Dihydrofolate reductase is the enzyme that reduces dihydrofolate to tetrahydrofolate, and our target is a bacterial version. The site is a cleft framed by helices and loops, with hydrophobic side chains and exposed backbone inside and charged residues around the rim.

Target sequence: MKISIIVAVAQNNVIGGKGKLLWHISDDLKHFKEVTMGHHILMGKTTYESIGRILPGRTSLILSHDKNLKVPDGYVFENEKEAIDFAEKNGENELMIIGGESIYKLFFSKADKIYLTKVLKEFDGDVTFPEINMEEWRQTKKEPHPDENPPFEFIELERK

The starting binder, a 63-residue design with three helices: MSEEEVYELALKLFYEAVKEGSKEGLRKVRELLEKHFENPLDVMALAFRQGGDSAVRERRRRQ

Computed backbone of the complex, before any changes:
């Protein structure tokens, strides 16, 4: 089973911050839905609680140490191994890691693939993504969108 | 309001609701997005990815 991260990252490695929207890319919403549809998706407790429901057409796995967390429409696991094993048993071929920050950092060393929306502008923010060392990653796809505001690229990276 | 203006308003309200820990605020944001967008929960997921973690940090600091 492949473990894949899907993330949007600014030129200066910022993924978010300041309790607000830093950029708006409508094509990234479509991209996120298309890439994740039909898959097991993994998220943290606070991501799930802030949405309030699972994402349609996907199997939601929530990682939390809170034994009292109720996710009537999804599945809760105390650790990453249990969530990975569950997805494998269900015949998943590509487990999609959708965040937030702590979940990205937990799964970065385990990921086989990154669906990267590279935002070609710097933003001021306190939430960052781990450094992507291009000696360890092979770019297998690049779809540039230079005429958008902000300009961005859809990149796929596979771990060497 | 244009679709872009609704989107910006909804996300502003989303981050305010996350900062306050307001379940009612989150419900109202879902309803607003459902009225104007085909995939409201995907919108909220992407919004959390950008500003949600820092908004949760603000809530915890207030507690």
């Amino acid at each position: 089973m492949k473990i894949s991260i899907i993330v949007a990252v600014a030129q200066n490695n910022v993924i978010g911050g300041k309790g607000k929207l830093l950029w708006h890319i409508s094509d990234d919403l479509k991209h996120f839905k298309e890439v994740t549809m039909g898959h097991h998706i993994l998220m943290g407790k606070t991501t799930y609680e802030s949405i309030g429901r699972i994402l349609p057409g996907r199997t939601s796995l929530i990682l939390s140490h809170d034994k009292n967390l109720k996710v009537p429409d999804g599945y809760v696991f105390e650790n990453e191994k249990e969530a990975i094993d569950f997805a494998e048993k269900n015949g998943e071929n590509e487990l999609m890691i959708i965040g937030g920050e702590s979940i990205y950092k937990l799964f970065f060393s385990k990921a086989d693939k990154i669906y990267l929306t590279k935002v070609l502008k710097e933003f001021d923010g306190d939430v960052t993504f781990p450094e992507i060392n291009m000696e360890e990653w092979r770019q297998t796809k690049k779809e540039p969108h230079p005429d958008e505001n902000p300009p961005f690229e859809f990149i796929e990276l596979e771990r060497k | 309001m244009s679709e872009e203006e609704v989107y910006e308003l909804a996300l502003k309200l989303f981050y305010e609701a996350v900062k306050e820990g307001s379940k009612e605020g989150l419900r109202k944001v879902r309803e607003l997005l459902e009225k104007h967008f085909e995939n409201p929960l995907d919108v909220m997921a992407l919004a959390f990815r950008q500003g949600g973690d820092s908004a949760v940090r603000e809530r915890r600091r207030r507690q």

Every structure and outcome here is a computed prediction that no experiment has verified. Each trial makes several changes to the incumbent, the best design so far.

The first trial is L11V/A45Y/G51V. Binder L11 rests on target L21, A45 meets target F32 and L55, and G51 skims the target's G17–K20 loop. The predicted verdict is stabilizing for binding, and this becomes the incumbent. Y45 keeps alanine's contacts, adds target T47, I51 and I98, and hydrogen-bonds to the I98 backbone. V11 stays on target L21, while V51 settles against target G19 and K20. Filling the cleft with tyrosine is a plausible cause, though the valines may contribute.

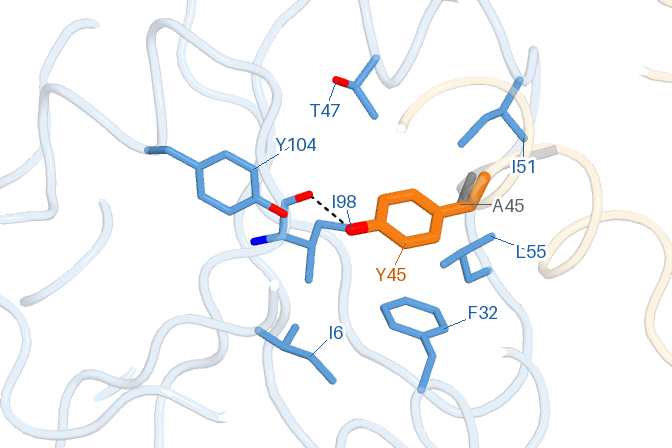
A45Y among target F32, T47, I51, L55 and I98, with the old side chain gray, the new one orange and the target blue. Here and below, any dashes link polar atoms that lie close in one sampled model; only those that persist from model to model count as bonds in the text.

In E8D/V18L/F48I, binder E8 grazes target L21, V18 touches target S50, and F48 lies across target T46, T47 and S50. The variant is predicted to lower affinity sharply. D8 and L18 keep much the same contacts, but I48 trades target T46 for I51. A branched side chain may cover this surface less well than a flat ring.

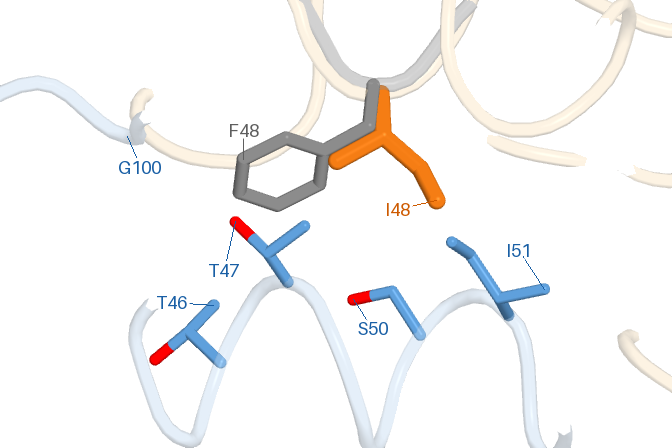
F48I beside target T46, T47, S50 and I51.

R30W/Y45M/D53Y changes the cleft-filling tyrosine along with binder R30 and D53, which hydrogen-bond to the target backbone at I51 and E101 respectively. We'd expect binding to be far weaker than the incumbent's. No reliable bound arrangement emerges, so there are no new contacts to explain the result.

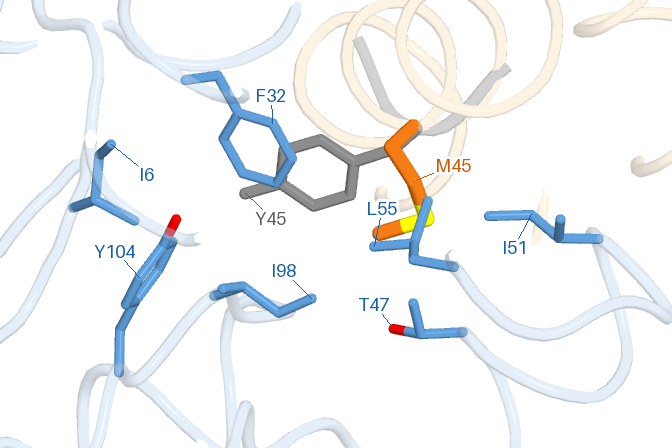
Y45M with target F32, T47, I51 and I98.

Next is E4A/D53S/R57Y. Binder E4 leans on target H24, D53 holds the target's E101 backbone, and R57 forms salt bridges with target E101 and D126. In the model, the binder now binds much less readily. A4 and S53 make only glancing contact, and Y57 finds no lasting partner. Losing the polar grip on this acidic patch is a likely cause.

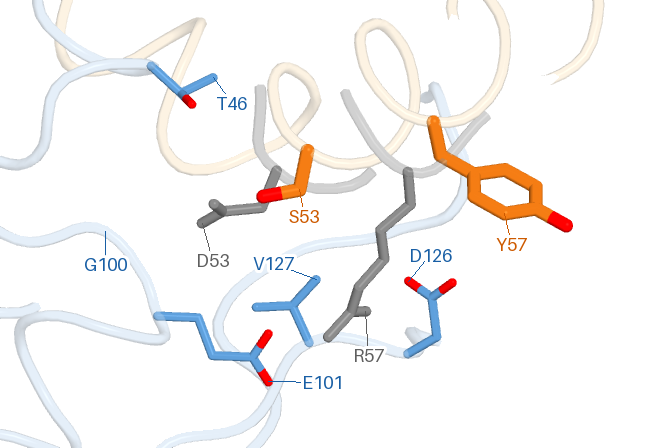
D53S and R57Y near target E101, D126 and V127.

In F14Y/L26Q/D42Q, binder F14 and L26 both start against target S50, and D42 pairs with target R58. With these changes, affinity will probably fall steeply. Y14 gains hydrogen bonds to the target backbone at E49 and S50, Q26 only brushes target E49, and Q42 lies against target L29 and F32. The new bonds may not repay the lost salt bridge and leucine packing.

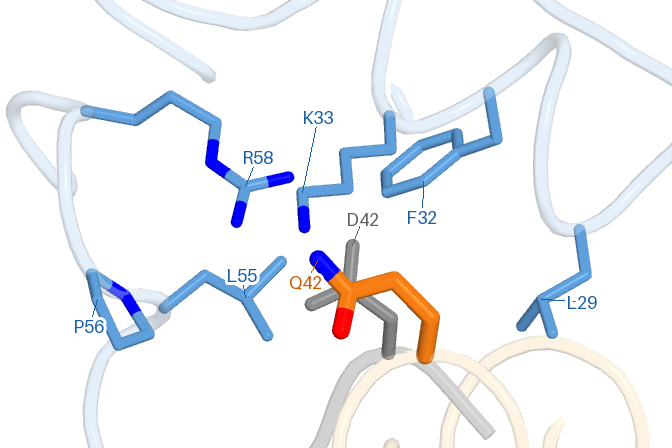
D42Q near target L29, F32 and R58.

F14W/R30M/Q50M revisits binder F14, on target S50, and R30, bonded to the target's I51 backbone. It also replaces Q50, which hydrogen-bonds to the target backbone at G17, L22 and W23. The prediction is strongly affinity-reducing. The binder has no dependable placement, leaving the cause uncertain, although methionine cannot make the hydrogen bonds of a glutamine side chain.

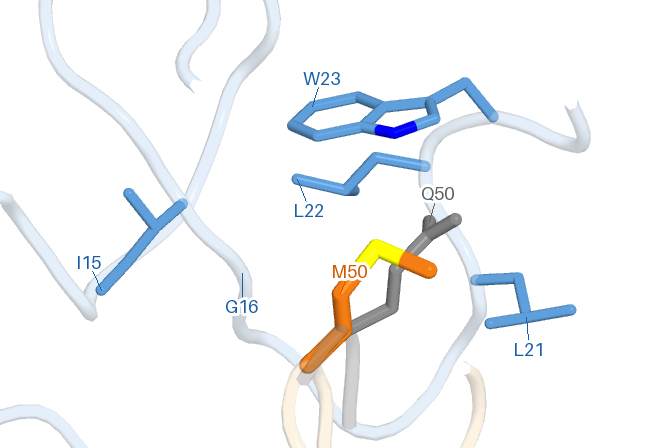
Q50M beside target L21, L22 and W23.

In L26T/L46V/R57N, binder L26 touches target S50, L46 touches target L29, and R57 bridges target E101 and D126. The computed verdict is destabilizing for binding. T26 and V46 keep their partners, but N57 hardly reaches the target. As with tyrosine at this position, the missing positive charge is a reasonable suspect.

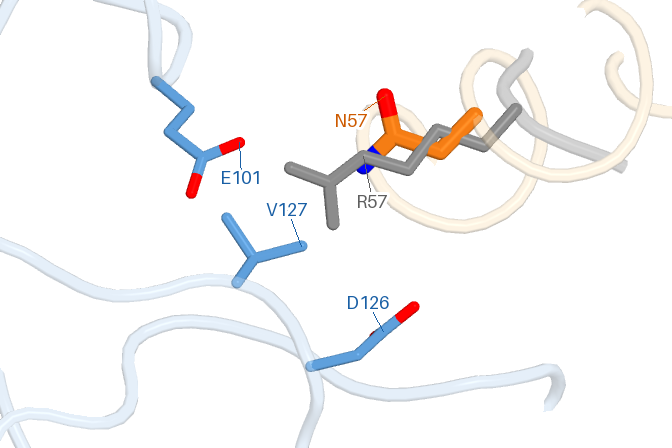
R57N near target E101, D126 and V127.

V11Y/N39D/Y45L alters binder V11 on target L21, N39, which hydrogen-bonds to target K33, and Y45 in the cleft. The model marks this as heavily affinity-lowering. Y11 stays on target L21, and D39 gains a salt bridge to target K33. L45 retains target F32 and I98 but loses T47, I51, L55 and the backbone hydrogen bond, suggesting that leucine is too short and nonpolar for the job.

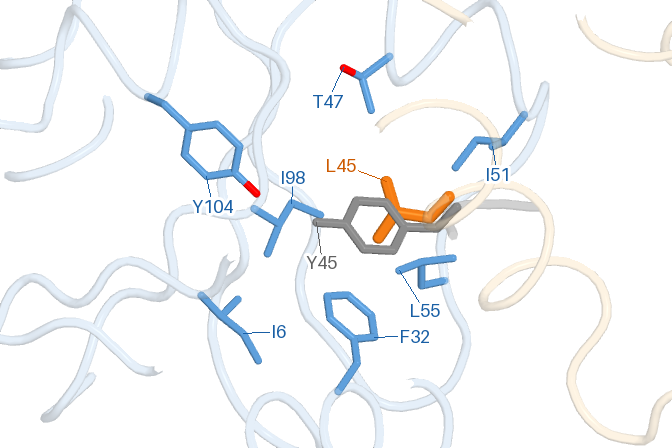
Y45L among target F32, T47, I51, L55 and I98.

In F14M/L46Q/R62Q, binder F14 sits on target S50, L46 sits on target L29, and R62 has no regular partner. We'd expect stronger binding than the incumbent's, so all three changes are carried forward. M14 only grazes target S50, Q46 stays on target L29, and Q62 remains free. These contacts do not explain the gain, though elsewhere binder E3 picks up a hydrogen bond to target S26, and R49 one to the target's I98 backbone.

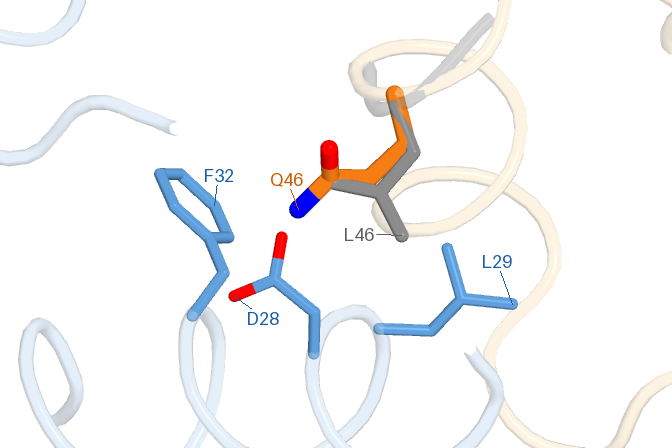
L46Q beside target D28, L29 and F32.

Then comes E3L/Y15F/E58N. Binder E3 hydrogen-bonds to target H24 and S26, Y15 lies on target K18 and G19, and E58 brushes target K18. The binder is now predicted to bind less readily. L3 and N58 lose touch, and F15 keeps only target G19. Binder R57 also loses its salt bridge to target D126, so the cost may be spread around the rim.

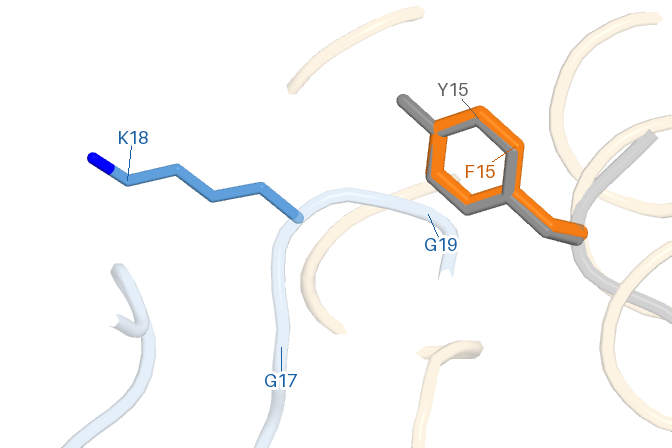
Y15F against target G17, K18 and G19.

L26M/R49A/Q50N changes binder L26 on target S50, R49, which hydrogen-bonds to target T47 and the I98 backbone, and Q50, bonded to the target's G17, L22 and W23 backbone. Affinity will probably drop a long way. The binder shifts, with M26 skimming target E49, A49 keeping only a backbone bond to target T47, and N50 turning to target I15. The shorter side chains at 49 and 50 seem unable to reach their old partners.

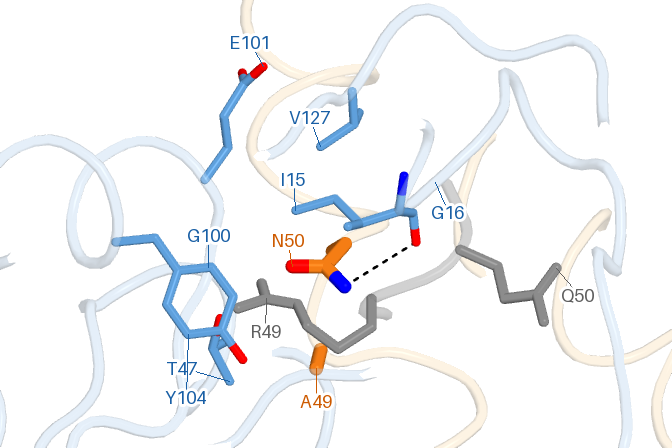
Q50N and R49A near target I15, G16 and T47, with the old binder laid onto the new pose.

V6A/R49M/R61A takes the same binder R49 from its place by target T47, I98 and G99, while V6 and R61 have no steady contacts. The computed result is affinity-neutral, and the incumbent stays. The alanines remain off the interface, and M49 nestles against target G100 and Y104. A long, flexible side chain can apparently serve here without a charge.

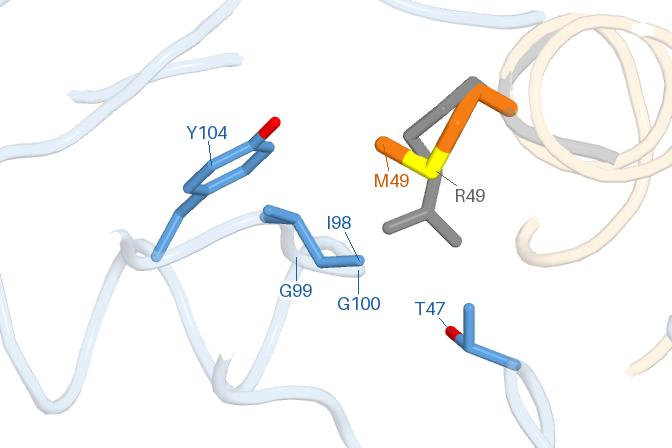
R49M among target T47, I98, G100 and Y104.

In V11L/Y15K/M44I, binder V11 touches target L21, Y15 covers target K18 and G19, and M44 meets target I51. The predicted verdict is severely destabilizing for binding. L11 barely meets target L21, K15 hydrogen-bonds to the target's K18 backbone, and I44 stays on target I51. Swapping a ring for a positive charge beside this lysine-bearing loop may be costly.

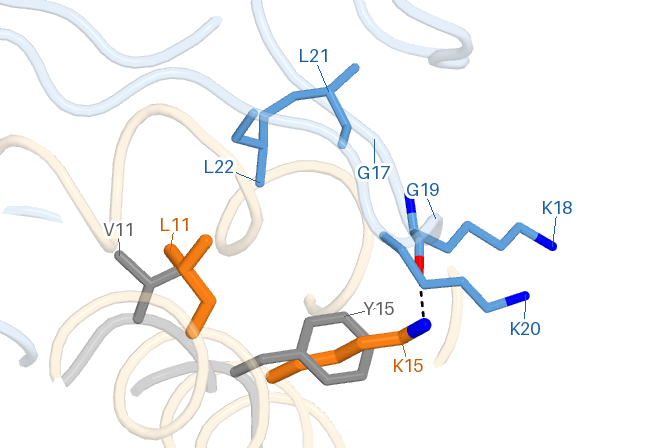
Y15K and V11L along target K18, G19, K20 and L21.

V6A/H36Y/N39D changes binder V6 and H36, neither in steady contact, and N39, which grazes target L29 and K33. The variant is modelled as affinity-preserving and is not kept. A6 and Y36 stay clear of the target, while D39 again pairs with target K33. An exposed salt bridge may be worth little when water competes for the charges.

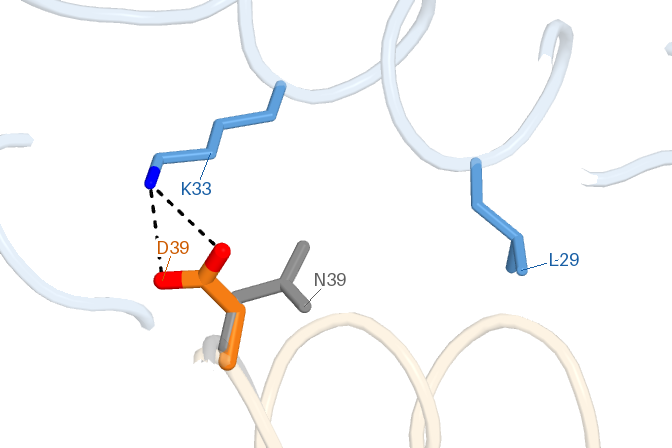
N39D near target L29 and K33.

In E8A/Q46E/E58L, binder E8 rests on target L21, Q46 rests on target L29, and E58 brushes target K18. We'd expect weaker binding than the incumbent's. A8 and L58 give up most or all contact. E46 stays on target L29 but brings a negative charge close to target D28, a likely source of repulsion.

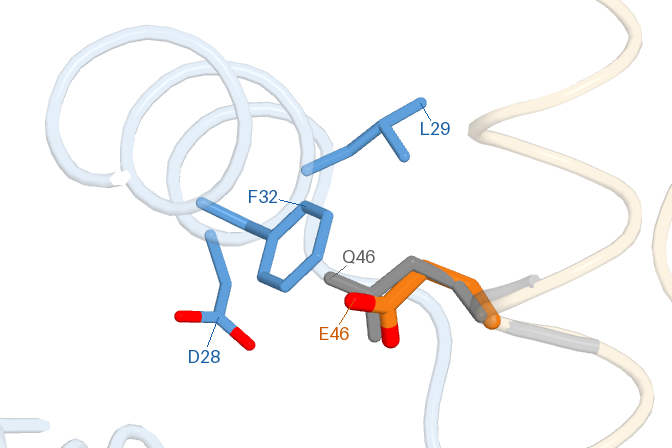
Q46E beside target D28, L29 and F32.

E4S/Y7F/R49W alters binder E4 on target H24, Y7 on target L21, H24 and L29, and R49 by target T47 and I98. The prediction is strongly affinity-reducing. S4 hydrogen-bonds to target H24, F7 loses target L29, and W49 swaps arginine's contacts for target I15. A bulky, rigid ring may fit poorly where flexible methionine was tolerated.

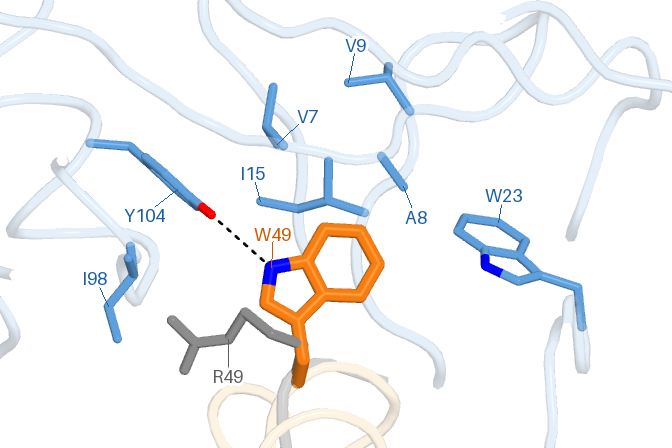
R49W near target I15, W23, I98 and Y104.

The best design comes from the ninth trial. It carries L11V/F14M/A45Y/L46Q/G51V/R62Q and is predicted to bind far better than the start, with a confidently modelled interface.

Final sequence: MSEEEVYELAVKLMYEAVKEGSKEGLRKVRELLEKHFENPLDVMYQAFRQVGDSAVRERRRQQ

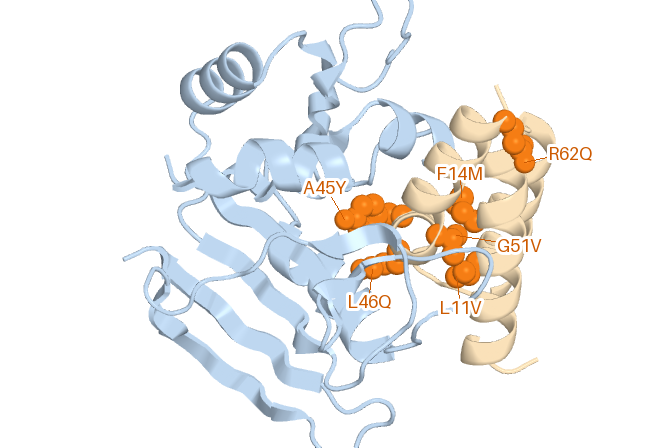
The final complex, with the target pale blue, the binder pale orange and side chains that differ from the start as orange spheres.

What does this target want? Since changes came in groups, each preference is an inference, but the predictions favor a binder whose third helix carries the interface. That means tyrosine at 45 to fill the cleft and bond to the target's I98 backbone, an aromatic ring at 48, a long, flexible side chain at 49, and glutamine at 50 to reach the target's L22 and W23 backbone. At the rim, they favor binder D42 opposite target R58, and binder D53 and R57 at the target's E101 and D126 patch, supported by binder Y7, V11 and Y15 along the target's K18–H24 loop.

The predictions argue against shrinking binder positions 45 or 50, putting alanine or tryptophan at 49, removing the charge at 57, or placing an acid at 46 beside target D28. An extra salt bridge to target K33 brings no predicted gain.